The surface this binder covered was built from helices, with greasy and aromatic side chains lying among charged ones. It belongs to a DUF1311 domain-containing protein from Undibacterium, and our sequence may be just one domain of that protein.

Here is the target: MKKSLLFKYLATGIFALSASMSWAAQSAAVCTNTKDNAELMECLNEQINLRAAKLRKYLAAARKLEKMAGGTDKELVETQKIWTKYSDQHCEYVFRREPGTSRYRYSAECQIRMLDDRIYEIWVDYLAYYDERNPLLPNPKK

And here is the starting binder, a nanobody of 113 residues: DVQLVESGGGLVQPGGSLRLSCAASESILDFFSLAWYRQGPGEQRELVAVIFVSGSTYYADSVKGRFTISRDNAKNMVYLLMSNLRPEDTAVYYCNRFFYEPWGQGTQVTVSS

Predicted starting complex, target first:
């Protein structure tokens, strides 16, 4: 009788771990189903460019709102220049410190992370506060 | 939006030299790293050289000691000085921000006797 109760708790724990691992793998990894390094780098490049286009879209919307009612987008433009330099210099160091061919993957993944974080910052600080029920652009983390 | 325009390609004999130029549409080269890529006939695009925001450089093994990447931020220019050119250097050369698109038209380099 006591052994059957332990079995039920172990089975429940196994299902929870499986769901957790699936969630973590999906949220953490891109380009995991590529056959060689050339295909991996093409996929990572595509992922960077999709996010760069998304950042341009979100940034354009934020700049438009900042210019309304006699405002200016000057500070937003300047912070974007500073962010660009920061992200490139940070991911440069990720590239330079890594020996071998992994440097390309790690630097590309660094750029993806910087872009995702910046898109969210633009959304939170410039776009979400106008109408959270119907924001101008969707929450980029959903 | 920054536009990057390549120029300076041409026909050259083996052992010759060329300087490629990459012009930025605005004063932004202080803010991001630039790379030269090339694509030969029927080949995948390959990285040739990078000049980082820090000023550090990186070269593919196939071009080390022969090619030099540099920039002039006051002129919004990045250069690729190619020396001791070989037929296998024949390609369309592209300048872009490291890992980024869209790609420009490129500039053709043909090394042929």
């Amino acid at each position: 009788m006591k052994k059957s109760l332990l079995f039920k708790y172990l089975a429940t724990g196994i299902f929870a771990l499986s769901a957790s691992m699936s969630w973590a793998a999906q949220s953490a990894a891109v380009c995991t189903n590529t056959k060689d390094n050339a295909e991996l780098m093409e996929c990572l490049n595509e992922q960077i460019n999709l996010r760069a286009a998304k950042l341009r879209k979100y940034l354009a919307a934020a700049r438009k709102l900042e210019k309304m009612a006699g405002g200016t987008d000057k500070e937003l433009v300047e912070t974007q220049k500073i962010w660009t330099k920061y992200s490139d210099q940070h991911c440069e160091y990720v590239f330079r410190r890594e020996p071998g061919t992994s440097r390309y993957r790690y630097s590309a993944e660094c750029q993806i992370r910087m872009l995702d974080d910046r898109i969210y910052e633009i959304w939170v600080d410039y776009l979400a506060y106008y109408d959270e029920r119907n924001p101008l652009l969707p929450n980029p983390k959903k | 939006d920054v536009q990057l325009v390549e120029s300076g390609g041409g026909l050259v004999q083996p052992g010759g030299s060329l300087r490629l130029s990459c012009a930025a549409s605005e004063s932004i080269l202080d803010f991001f790293s630039l790379a030269w890529y090339r694509q030969g006939p029927g080949e995948q695009r390959e990285l040739v050289a990078v000049i980082f925001v820090s000023g550090s450089t990186y070269y593919a093994d196939s071009v080390k000691g022969r090619f030099t990447i540099s920039r002039d931020n006051a002129k919004n220019m990045v250069y690729l000085l190619m020396s001791n050119l070989r037929p296998e250097d024949t390609a369309v050369y592209y300048c872009n921000r490291f890992f980024y698109e869209p790609w420009g038209q490129g500039t053709q380099v043909t090394v042929s006797s």

Every structure and outcome you will meet was predicted by computer, and none was measured at the bench. Residues are numbered sequentially along each chain, without an antibody numbering scheme. Each candidate was made from the best design so far, the parent, and compared with it.

## Candidate 1: S56R

We began in the binder's CDR2, where S56 only grazed the target's E92 and R96. Predicted engagement of the target by the S56R variant persisted about unchanged, so the parent stayed.

The arginine formed a salt bridge with E92, but also lay against the like-charged R96, and binder F31 lost a backbone hydrogen bond to target K85. The gain and the costs may have cancelled.

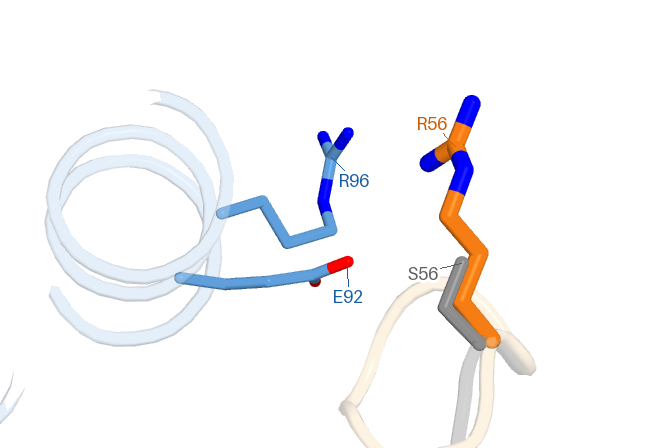
S56R is shown with target E92 and R96, with the old side chain gray, the new one orange and target residues blue, as in all the close-ups. Dashes in these pictures mark polar contacts in a single prediction; the text follows the consensus of the predictions, so the two can differ.

## Candidate 2: F31L and E101G

In CDR1, F31 rested on the target's K81 and T84 and made that backbone bond to K85. In CDR3, E101 lay against target N49, hydrogen bonding through both backbone and side chain. For F31L with E101G, the computed call was better, and this became the parent.

L31 leaned on target K81 and K85, while G101 kept the backbone bond to N49. Elsewhere, binder R45 gained a salt bridge with target E42, and the backbone of binder F99 bonded to target N45. Smaller residues may have let the loops settle, but we cannot divide the credit.

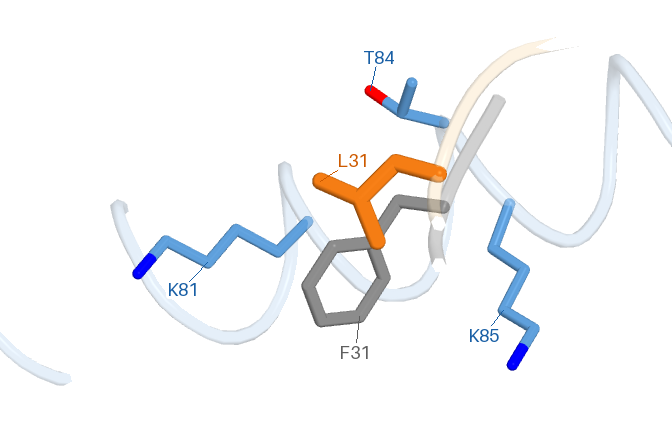
F31L is shown with target K81, T84 and K85.

## Candidate 3: F52V

F52, in CDR2, pressed against the target's E92 and F95. The modelled interface after F52V was plausibly far less stable, and we kept the parent.

No reliable binding arrangement emerged. Valine is still hydrophobic, but probably lacks the reach and flat face needed to cover F95.

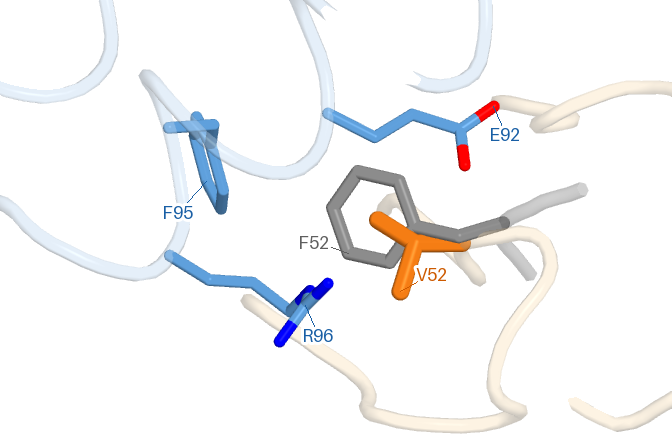
F52V is shown with target E92, F95 and R96.

## Candidate 4: F98L

Target F95 was also touched from CDR3, by the binder's F98. Predicted engagement by the F98L variant intensified, and the mutation was carried forward.

Yet the leucine merely brushed target Y104. Binder Y37 replaced Y58 as the hydrogen-bond partner of Y104, Y58 came to rest on target R103, and binder F99 lost its contacts with target M41 and N45. Removing the ring perhaps let neighbors fit more comfortably, though the contacts offer no clear explanation.

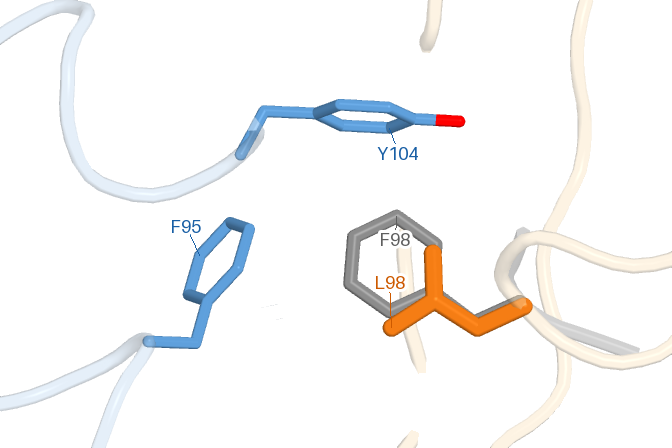
F98L is shown with target F95 and Y104.

## Candidate 5: F99I

Next door in CDR3, F99 nestled among the target's I48, Y104, S107, A108 and Q111. For F99I, the predicted call was much worse, and the parent stood.

The complex could not be placed with any certainty. Isoleucine branches close to the backbone and presumably could not fill a space suited to a ring.

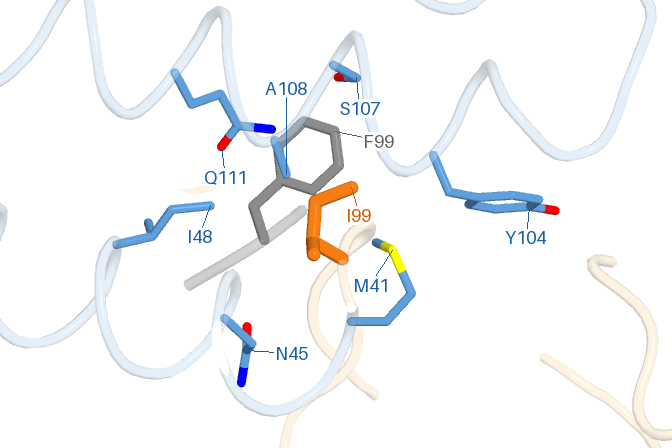
F99I is shown with target residues including I48, Y104, S107, A108 and Q111.

## Candidate 6: S56G and Y100K

Binder S56 still skimmed target E92 and R96, while Y100, in CDR3, lay on target I48, A52 and Q111 and hydrogen bonded to Q111. After S56G and Y100K, the computed interface was plausibly much less stable, so neither was kept.

There was no trustworthy structure to inspect. Y100K is the likelier culprit, since it exchanged a well-seated ring for a flexible, charged chain, but glycine may also have loosened CDR2.

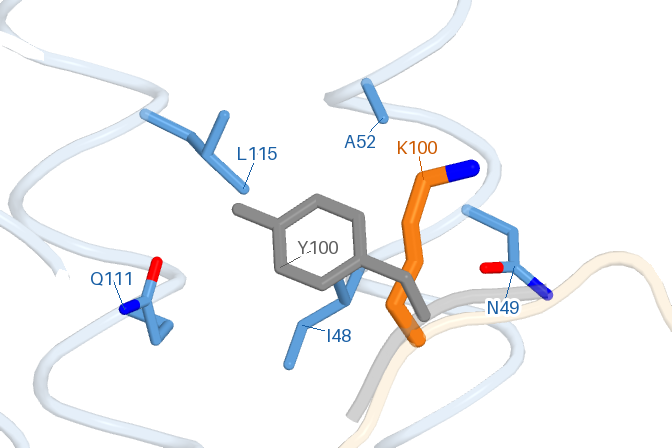
Y100K, laid onto the parent's pose, is shown with target residues including I48, A52 and Q111.

## Candidate 7: F99V

We returned to binder F99, in its niche between target I48 and the Y104 to Q111 stretch. Predicted engagement by the F99V variant waned sharply, leaving the parent in place.

The docking was too uncertain to interpret. Valine is smaller even than isoleucine, and would likely leave much of the niche empty.

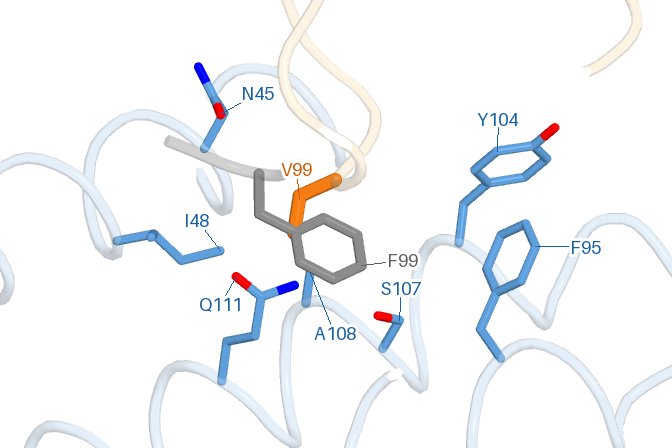
F99V is shown with target residues including I48, Y104, S107 and A108.

## Candidate 8: F99Y

Here the same binder ring, whose target neighbors included S107 and A108, received a hydroxyl. For F99Y, the computed call was no real difference, and the parent kept its phenylalanine.

Tyrosine preserved the packing and added a hydrogen bond to S107. That bond may only have repaid the cost of taking the hydroxyl out of water.

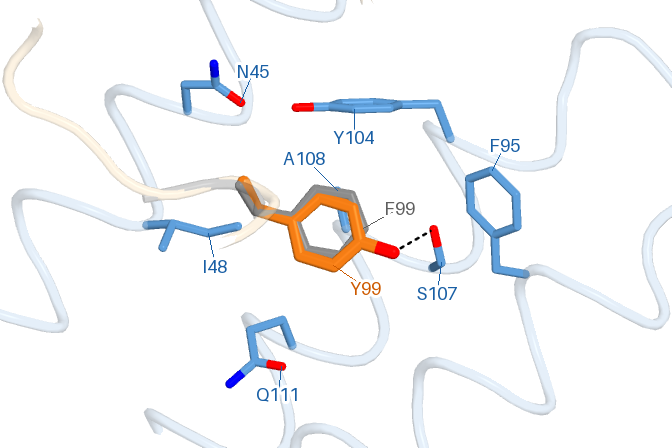
F99Y is shown with target residues including I48, Y104, S107 and Q111.

## Candidate 9: S56K and Y100L

This pair replaced the binder's S56, at the fringe of target E92 and R96, and Y100, seated on target I48, A52 and Q111. The predicted interface after S56K and Y100L was plausibly far less stable, and both were dropped.

No dependable complex appeared. Position 56 had tolerated a positive charge earlier, so suspicion falls on the leucine, which offers neither a ring nor a hydroxyl for Q111. Neither mutation was tested alone, however.

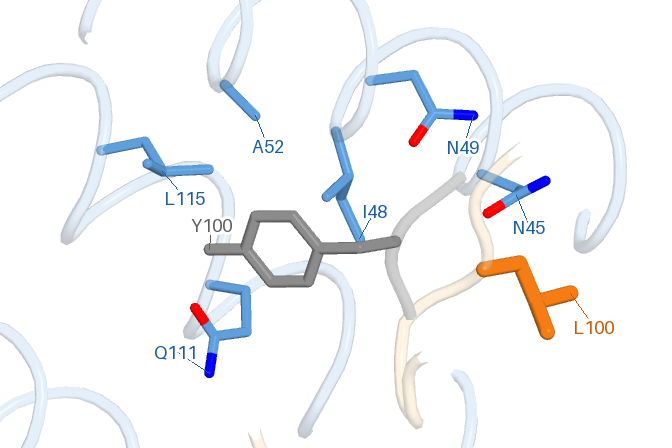
Y100L is shown with target residues including I48, A52, Q111 and L115.

## Candidate 10: F99L

Leucine now took the place of binder F99 against target I48, Y104, S107, A108 and Q111. Modelled engagement by the F99L variant fell steeply, and the parent remained.

Again the binder found no convincing placement. Leucine branches farther out than isoleucine or valine, so their shared failing was probably the missing aromatic ring.

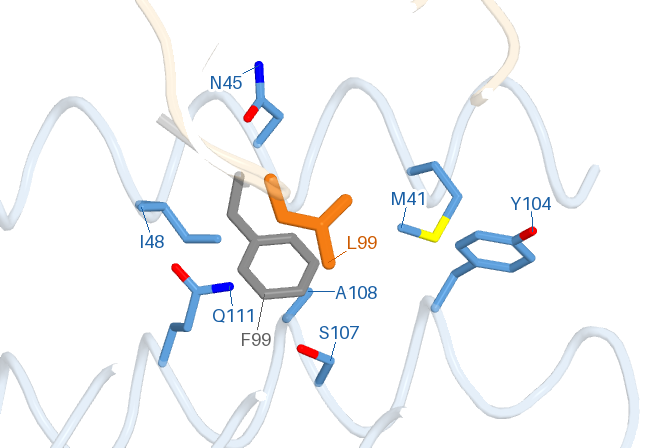
F99L is shown with target residues including I48, Y104, A108 and Q111.

## Candidate 11: Y58R and F99R

In CDR2, Y58 rested on the target's F95 and R103, while binder F99 occupied its niche by target I48 and A108. For Y58R with F99R, the predicted call was far worse, and we kept neither.

With the geometry unresolved, we can only infer why. One arginine would bring charge into a largely nonpolar spot, and the other would face the positive R103. Either might have been enough.

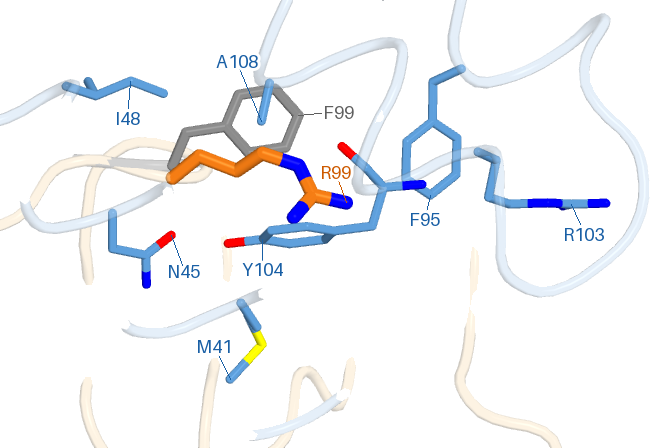
F99R, laid onto the parent's pose, is shown with target residues including I48, Y104 and A108.

## Candidate 12: Y100N and G101Y

Both mutations fell in CDR3, where Y100 covered target I48, A52 and Q111, and G101 bonded through its backbone to target N49. The computed interface after Y100N and G101Y was plausibly much less stable, so the parent held.

The prediction settled on no credible arrangement. Asparagine would cover less of the patch, and a tyrosine one position along might point the wrong way or crowd the loop.

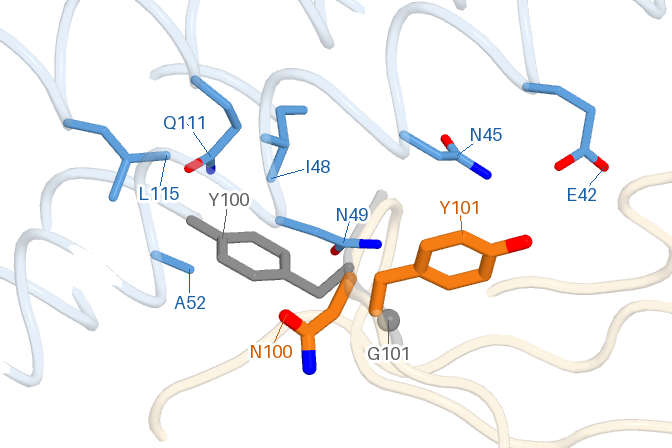
Y100N and G101Y, laid onto the parent's pose, are shown with target residues including I48, N49, A52 and Q111.

## Candidate 13: S54L and F99S

S54, in CDR2, hydrogen bonded to target E92 through backbone and hydroxyl, and binder F99 lay among target I48, Y104 and their neighbors. Predicted engagement by the S54L and F99S variant waned greatly, and it was set aside.

The binder's position was left in doubt. Losing the ring at 99 could explain this alone, so we learned little about S54L, although leucine cannot supply the hydroxyl's bond.

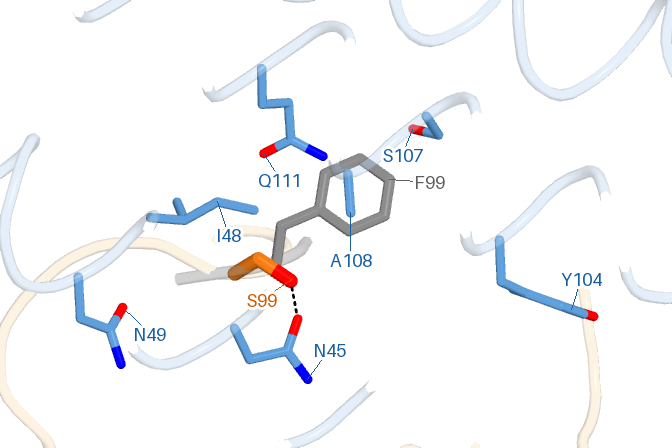
F99S is shown with target residues including I48, Y104, S107 and A108.

## Candidate 14: S33N and Y58D

In CDR1, S33 made a backbone hydrogen bond to target D88, and in CDR2, Y58 lay on target F95 and R103. For S33N with Y58D, the computed call was better, giving us a new parent.

N33 kept its bond, settled against D88 and also bonded to that residue's backbone. D58 formed a salt bridge with R103, touched F95 and Y104, and hydrogen bonded to Y104. Binder V50 reached target Y104, and the backbone of binder V53 bonded to target E92. Meanwhile, binder Y37, Q44 and R45 let go of target Y104, A38 and E42, respectively. Charge pairing and a snugger fit at D88 are both reasonable explanations, and this candidate cannot separate them.

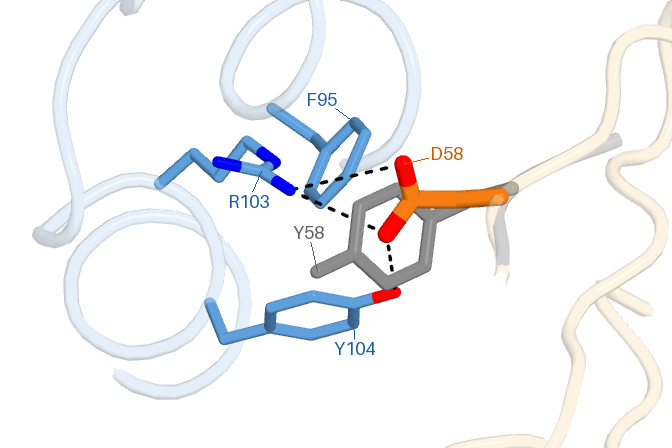
Y58D is shown with target F95, R103 and Y104.

## Candidate 15: F32L and S56N

F32, in CDR1, rested on target T84, and binder S56 by now hydrogen bonded to target E92. The predicted interface after F32L and S56N was plausibly about as stable as before, so the parent stayed.

L32 made only glancing contact with target T84 and D88, and N56 retained the bond to E92. Binder V53 lost its contact with D88 and its backbone bond to E92. These positions seem to allow some variation.

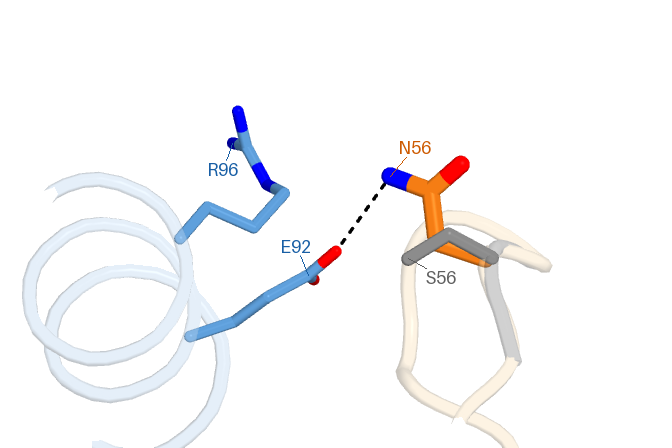
S56N is shown with target E92 and R96.

## What this surface asked for

The best design was candidate 14, carrying F31L, S33N, Y58D, F98L and E101G. Its predicted binding was far better than the starting nanobody's, and its interface was modelled with confidence.

Its sequence was: DVQLVESGGGLVQPGGSLRLSCAASESILDLFNLAWYRQGPGEQRELVAVIFVSGSTDYADSVKGRFTISRDNAKNMVYLLMSNLRPEDTAVYYCNRLFYGPWGQGTQVTVSS

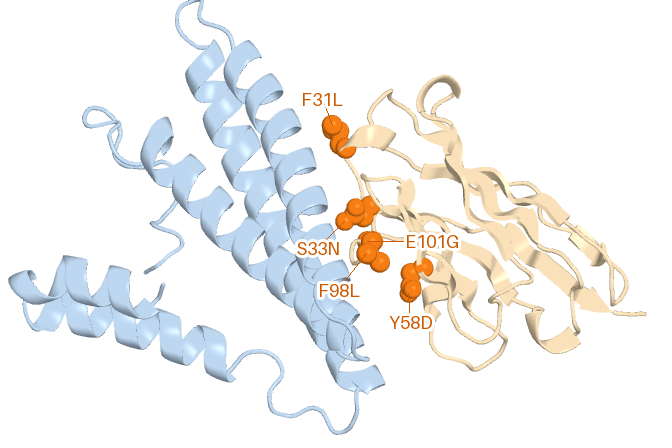
The whole final complex is shown with the target pale blue, the binder pale orange and the side chains that differ from the start as orange spheres.

Above all, the predictions favored aromatic rings at particular sites. Binder position 99 needed phenylalanine or tyrosine against target I48, Y104, S107, A108 and Q111, and binder F52 was best kept on target E92 and F95. Binder Y100, over target I48, A52, Q111 and L115, also looked important, though it was only ever replaced alongside another mutation. Not every ring mattered, since leucine was preferred at binder position 98 and accepted at 31 and 32.

Around those rings, the favored design matched the target's polar groups. Binder N33 and R97 met target D88, binder S54 and S56 bonded to target E92, binder D58 paired with target R103, and the backbone of binder G101 held target N49.

The predictions argued against aliphatic substitutes at binder position 99 and valine at 52 and, less directly, against small polar or positive residues at 99 and 100. They also cautioned against assuming that one extra hydrogen bond or salt bridge will make a better binder.